Student: Which surface does this binder cover? The target is a TnsD family Tn7-like transposition protein from Pseudomonas, and the design is a 66-residue minibinder.

Target: MWLYRNDPQWLKARLGKTPGRKEHRRPDNPFAELDSFLAEKIVVCASSIRSRPGKPVRVCKTRIGRELDALSRFEKQLDRLPMCAQALDAVCESVEDFHRRRLAWATEKLVGLKLPFSRSALYRIASIRPPIPGDNE

Starting binder: NHNHHEREEELRFLLEAVPNLVAAMMRRGSSKEEAFEKVREYLREIMEDKEIVEMILERARRILFG

Here is the predicted structure of the unmutated complex.
Amino acid sequence: MWLYRNDPQWLKARLGKTPGRKEHRRPDNPFAELDSFLAEKIVVCASSIRSRPGKPVRVCKTRIGRELDALSRFEKQLDRLPMCAQALDAVCESVEDFHRRRLAWATEKLVGLKLPFSRSALYRIASIRPPIPGDNE
Amino acid sequence: NHNHHEREEELRFLLEAVPNLVAAMMRRGSSKEEAFEKVREYLREIMEDKEIVEMILERARRILFG
């Protein structure tokens, strides 16, 4: 084959970087391209959710999975999707961070509606349960 | 002392809420000085300790304006 003869060392160097046929199968994750593709979509989806007008919605695995039509993959195949797992860990909100976003939004609503400032009013507008006194012992 | 736990929770709430309140007032047209003075007035009505009021306001200033 002329390809081997014309540039055989360059081609062999690229092929020779794999340890051999037996080890070549180890790096071939059939989900690798899907993993990379979905991981990028996870980041874009999370940004989209955070920028939505109106009452904040939590950035979580279930929400992202539904919007990307990938929830079954995130629930059943995540061990084969390490880039997706990493992206979800990076973008998903804790309950505390989500509540912080809701309270910031509720403060904006309260000021815009010229309502009296109060803790109970803010939690009511935010549609979240206030912390029970003493929980932070 | 259940009153101490309630005061602690209110302080935690105010530390988070006051920067949001100042920012929201400014977005609605208040000057920086006007927003801080209105919030100080509210804090003085609910907090007897004037040093805690000023600490809350100074923390908000650092968060919002660096």

Tutor: The binder's first helix lies across the target's C-terminal region, covering a helical stretch from Arg100 to Gly112, the loop residue Phe117, a helix bearing Arg119, Leu122 and Tyr123, and the tail from Pro131 to Glu137. All structures and binding effects here are computed predictions rather than measurements. Each mutant is compared with the parent, meaning the best design so far.

Student: Binder Asn20 rests against target Ala104 and Thr107. Would N20F hurt how the binder sticks?

Tutor: Yes, it's predicted to hurt badly. The mutant has no reliably modelled position on the target, so its contacts are unknown. A phenyl ring may be too bulky for the spot the small amide occupies.

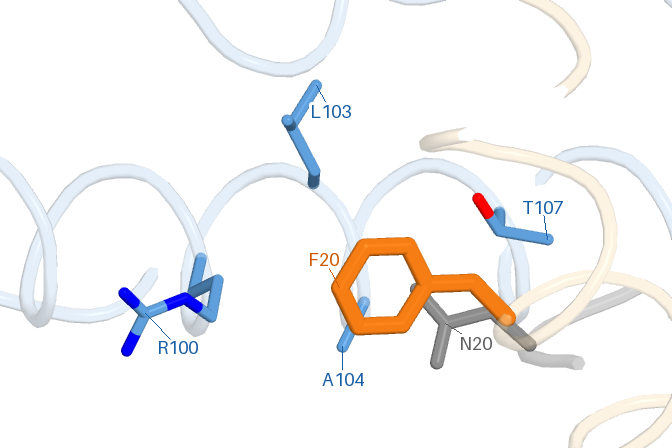
N20F beside target Arg100, Leu103, Ala104 and Thr107, with the old side chain gray, the new one orange and target residues blue. Only one of the repeated predictions is pictured each time, with dashes for its possible hydrogen bonds; the discussion ignores those that don't recur across predictions.

Student: Binder Phe13 nestles among target Phe117, Arg119, Leu122 and Tyr123, while binder Arg27 forms a salt bridge with target Glu108. How would binding shift with F13L+R27I?

Tutor: It would likely weaken a great deal, and no dependable binding arrangement emerges. An aromatic ring and a charge pair disappear together, so either loss could be responsible.

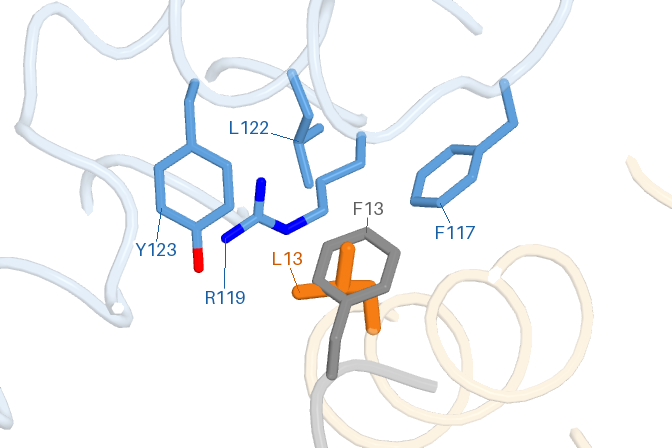
F13L with target Phe117, Arg119, Leu122 and Tyr123.

Student: Binder Glu9 pairs with the charge of target Arg119 and touches Pro131. What does E9Q do to binding?

Tutor: Nothing notable; predicted binding holds steady, and the parent stays. The neutral glutamine gives up both contacts and meets target Pro133 instead, suggesting that this salt bridge is dispensable.

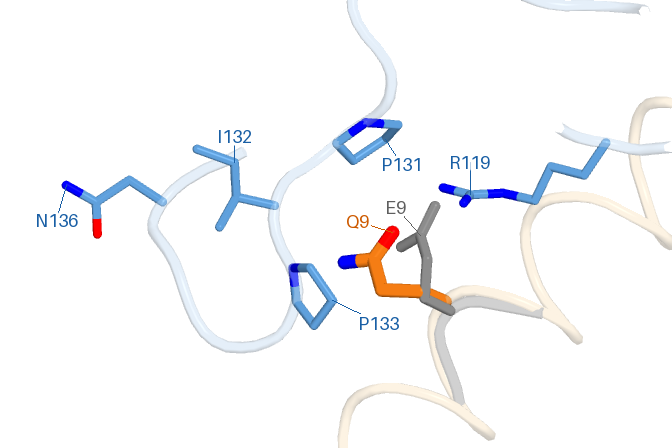
E9Q with target Arg119, Pro131 and Pro133.

Student: Binder Ala24 sits against target Thr107, Glu108 and Val111. If F13L+A24E went in, also replacing the ring beside target Phe117 and Tyr123, would the complex be more or less stable?

Tutor: Far less stable, by prediction, with the binder's placement uncertain. Glutamate could crowd the alanine's site and repel target Glu108. However, both mutants containing F13L fare poorly, so the effect of A24E alone is unknown.

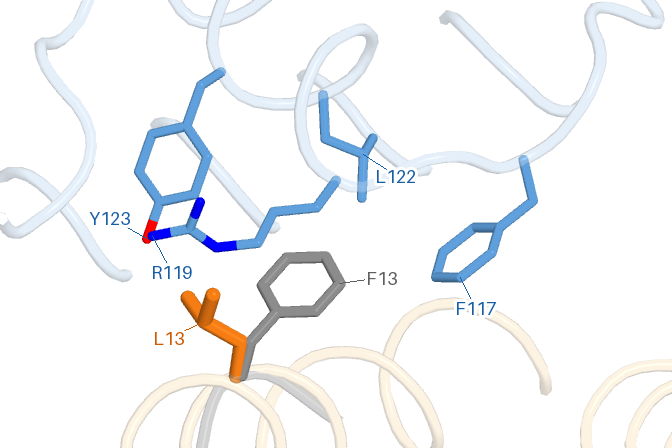
F13L, overlaid on the parent's pose, with target Phe117, Arg119, Leu122 and Tyr123.

Student: Binder Arg28, late in the first helix, makes a salt bridge to target Glu108 and touches Val111 and Gly112. Is binding preserved, improved or reduced following R28H?

Tutor: Improved, in the prediction, so this mutant becomes the parent. His28 hydrogen-bonds to target Glu108 and keeps the other two contacts, while binder Met25 now reaches target Val111. The compact ring may let the helices settle together while still offering the glutamate a polar partner.

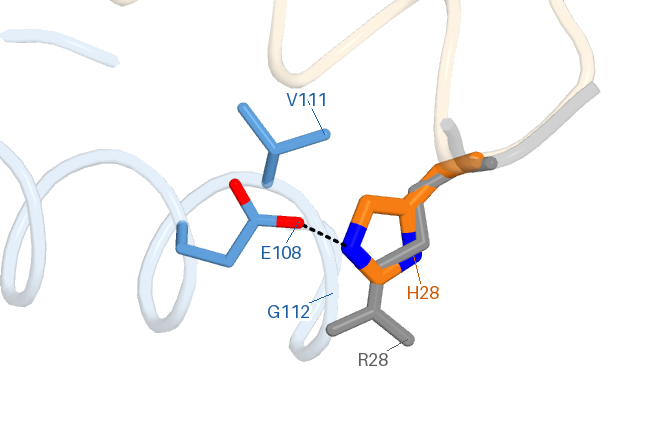
R28H with target Glu108, Val111 and Gly112.

Student: Binder Asn20 faces target Ala104 and Thr107, whereas Leu57, in the binder's third helix, has no lasting target contact. Would N20F+L57I hurt the binder's grip?

Tutor: Yes, it is expected to weaken binding. Phe20 touches target Arg100, Leu103, Ala104 and Thr107, and Ile57 stays out of the interface. Binder Glu9 loses target Pro131, so accommodating the ring may shift the helix, though this pair cannot separate the two mutations.

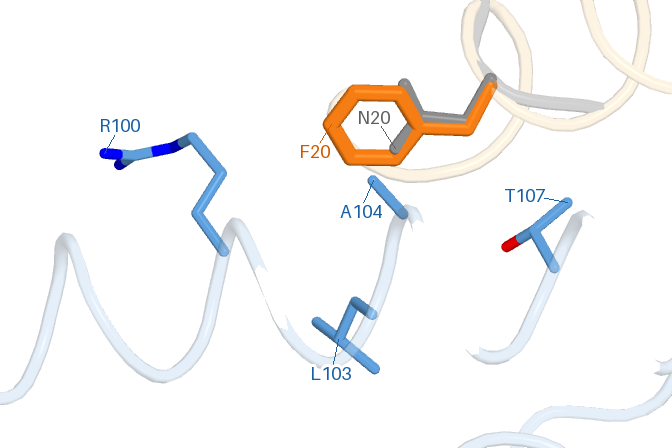
N20F with target Arg100, Leu103, Ala104 and Thr107.

Student: Would N20F alone, replacing that same amide in the His28 parent, hurt how the binder sticks?

Tutor: Yes, it's predicted to hurt, so the decline doesn't require L57I. The ring contacts target Arg100, Ala104 and Thr107, but touching more residues need not mean fitting better. This site seems to prefer the smaller, polar asparagine.

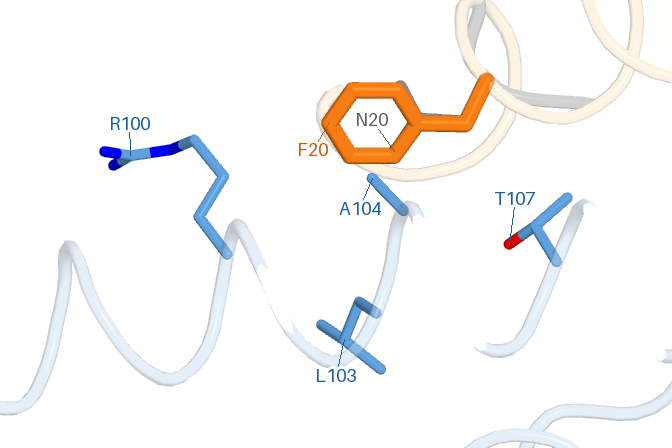
N20F with target Arg100, Leu103, Ala104 and Thr107.

Student: Binder His28 hydrogen-bonds to target Glu108 and lies against Val111 and Gly112. How would binding shift with H28K?

Tutor: It would likely weaken sharply. Lysine retains only target Val111. Positive charge seems insufficient here: arginine and histidine both have flat, hydrogen-bonding groups, which may let them engage Glu108 while covering the neighbouring surface.

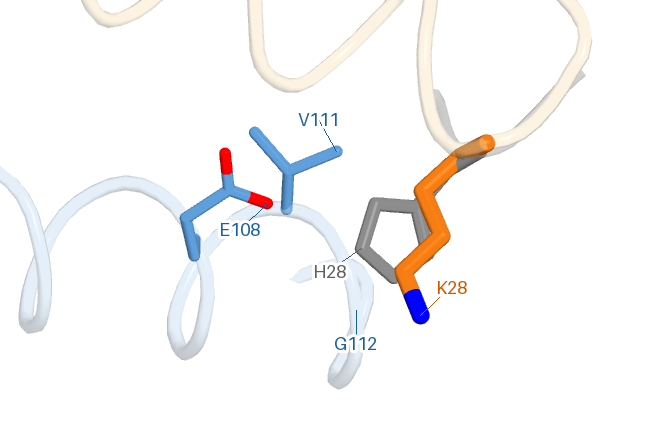
H28K with target Glu108, Val111 and Gly112.

Student: Tyr42, in the binder's second helix, touches target Phe117, part of the patch around binder Phe13. What does F13M+Y42R do to binding?

Tutor: It greatly weakens predicted binding, leaving no trustworthy model of the complex. Flexible methionine may replace the ring poorly, or arginine may be unwelcome beside that nonpolar surface. Their contributions can't be separated here.

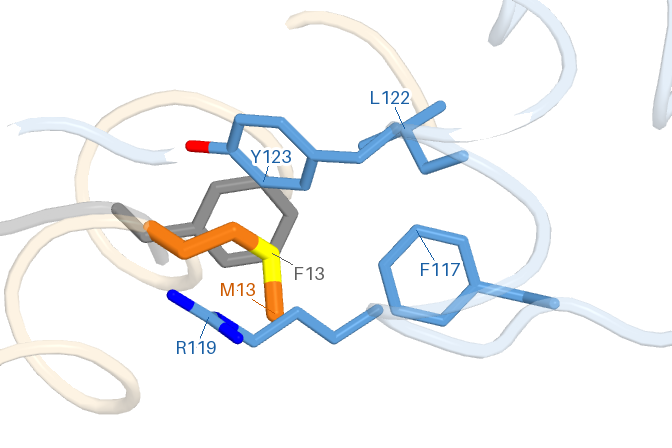
F13M with target Phe117, Arg119, Leu122 and Tyr123.

Student: Binder Glu16 has a salt bridge to target Arg100, and binder Leu21 lies against target Thr107 and Phe117. With E16Y+L21K, would the complex be more or less stable?

Tutor: Much less stable, as modelled. Tyr16 touches and hydrogen-bonds to Arg100, but the charge pair is gone, and Lys21 keeps only Phe117. Binder Glu9 also loses its bridge to target Arg119, and binder Phe13 loses target Phe117. Putting a charge at a nonpolar contact while removing a salt bridge plausibly unseats the helix.

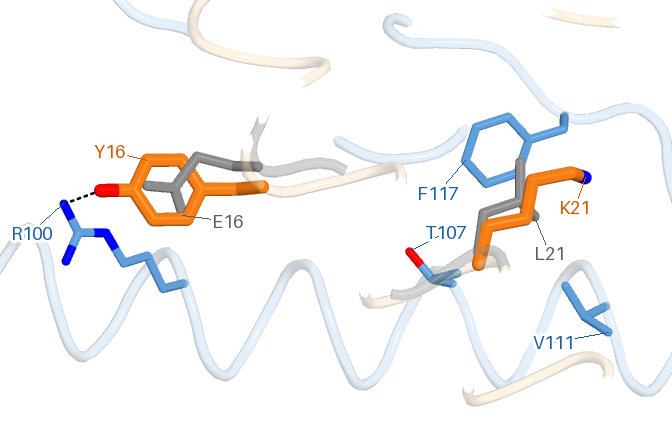
E16Y+L21K with target Arg100, Thr107, Val111 and Phe117.

Student: Take that same leucine, beside target Thr107 and Phe117. Is binding preserved, improved or reduced following L21Y?

Tutor: Preserved, by prediction, so the parent keeps leucine. Tyrosine holds both contacts and adds target Leu110 and Val111. Binder Ala17 gains target Phe117, while binder Glu9 loses its bridge to Arg119. There appears to be room for a ring, with gains and losses perhaps cancelling.

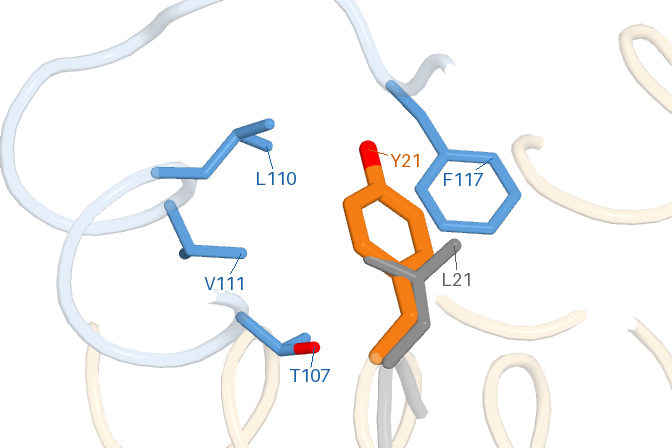
L21Y with target Thr107, Leu110, Val111 and Phe117.

Student: Binder Arg27 forms a charge pair with target Glu108. Would R27H hurt the binder's grip?

Tutor: No, binding is expected to hold steady, and the parent is unchanged. Histidine leans on Glu108 and hydrogen-bonds to it, which apparently substitutes for the salt bridge. The swap that helps at position 28 is merely tolerated next door.

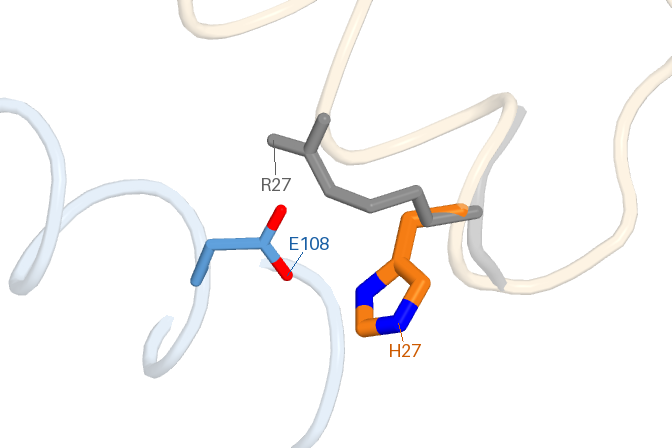
R27H with target Glu108.

Student: Neither Glu8 in the binder's first helix nor Leu43 in its second touches the target consistently. Would E8R+L43S hurt how it sticks?

Tutor: No, it's predicted to help, actually, and both mutations join R28H in the parent. Arg8 forms a salt bridge with target Glu137, while Ser43 remains outside the interface. Binder Glu9 now also rests against target Arg119, and binder Arg12 hydrogen-bonds to target Tyr123, though it comes near the like charge of Arg119. Reversing a charge near the tail's glutamate is a plausible explanation, but neither mutation is examined alone.

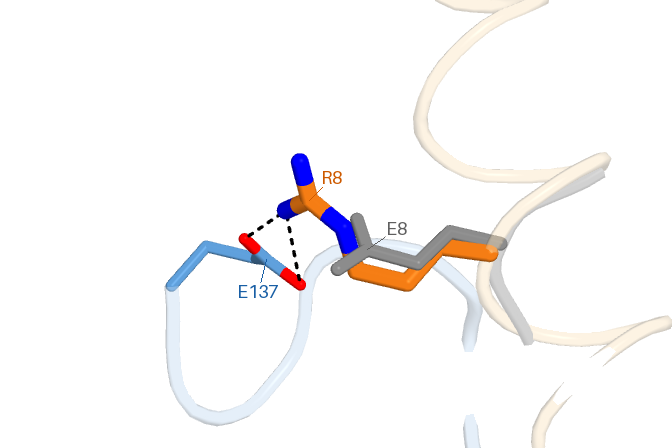
E8R with target Glu137.

Student: In this parent, binder Leu21 still meets target Thr107 and Phe117. How would binding shift with L21A?

Tutor: The prediction is a steep drop. Alanine reaches only Phe117, and the newly gained contacts of binder Glu9 and Arg12 with target Arg119 and Tyr123 vanish. Since tyrosine is tolerated and the lysine-containing mutant fares poorly, the position probably needs uncharged bulk to support the helix.

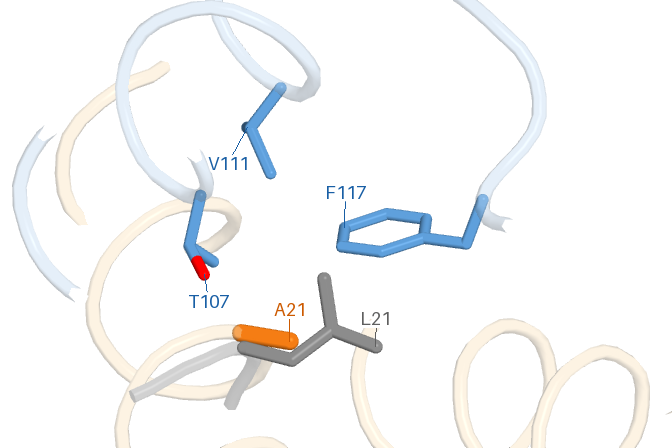
L21A with target Thr107, Val111 and Phe117.

Student: Binder Glu10 has no regular partner on the target, and Ile46, in the binder's second helix, touches target Phe117. What does E10M+I46L do to binding?

Tutor: Nothing notable is predicted, and neither mutation is kept. Met10 only grazes target Arg119, and Leu46 just brushes Phe117. Both positions may be peripheral, although small opposing effects could also cancel.

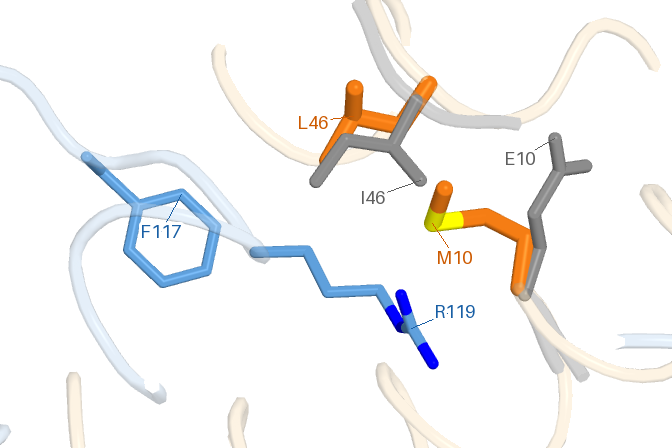
E10M+I46L with target Phe117 and Arg119.

Student: Binder Tyr42 also lies against target Phe117. If Y42K went in, would the complex be more or less stable?

Tutor: About equally stable, as computed, so tyrosine stays. Lysine still touches Phe117, perhaps through its hydrocarbon stem. That casts more suspicion on F13M in the earlier F13M+Y42R mutant, though lysine isn't arginine and the parent differs.

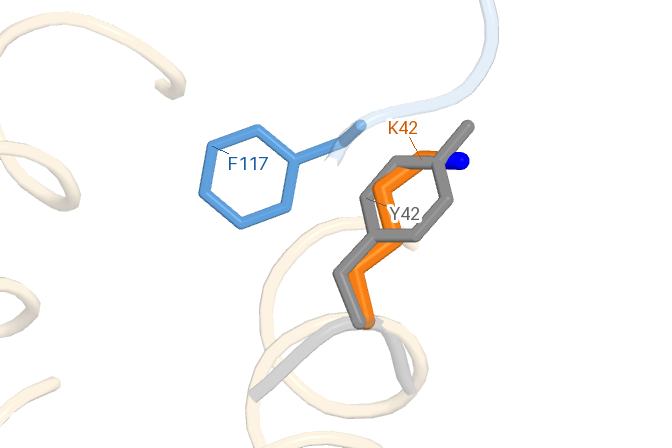
Y42K with target Phe117.

Student: Binder Phe13 remains surrounded by target Phe117, Arg119, Leu122 and Tyr123. Is binding preserved, improved or reduced following F13I?

Tutor: Greatly reduced, by prediction, and the binder can no longer be placed with confidence. This single mutation isolates position 13. Isoleucine is hydrophobic too, so the patch probably needs the breadth and flatness of an aromatic ring. The double mutants carrying leucine or methionine here fit that reading.

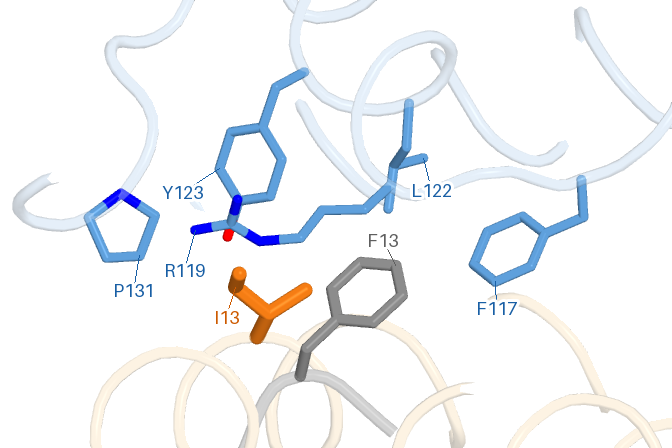
F13I with target Phe117, Arg119, Leu122, Tyr123 and Pro131.

Student: Which design comes out best overall?

Tutor: The one carrying E8R+R28H+L43S. It is predicted to bind far better than the starting binder, and its interface is modelled with confidence.

Final binder: NHNHHERREELRFLLEAVPNLVAAMMRHGSSKEEAFEKVREYSREIMEDKEIVEMILERARRILFG

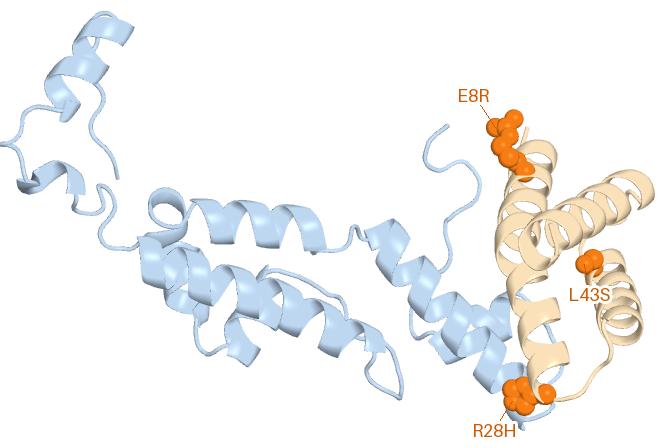
The whole final complex, with the target pale blue, the binder pale orange and the side chains of E8R+R28H+L43S as orange spheres.

Student: So what does this target want from a binder?

Tutor: The predictions favor a helix with a nonpolar centre and polar partners toward each end. At the centre, they favor phenylalanine at binder position 13, against target Phe117, Arg119, Leu122 and Tyr123, and a bulky uncharged residue, leucine or tyrosine, at 21, against target Thr107 and Phe117. Position 20 does better with small, polar asparagine than with phenylalanine. Alanine is the cautious choice at 24, although that evidence comes from a double mutant.

Near target Glu108, histidine is preferred at binder position 28, and either arginine or histidine serves at 27. At the other end, arginine at 8, introduced together with serine at 43, complements target Glu137. Binder Glu16 is reasonable to keep opposite target Arg100, while positions 9, 10, 42 and 46 allow some latitude.

The predictions argue against aliphatic replacements at 13, phenylalanine at 20, alanine at 21 and lysine at 28, and, less certainly, against placing a charge at 21 or 24.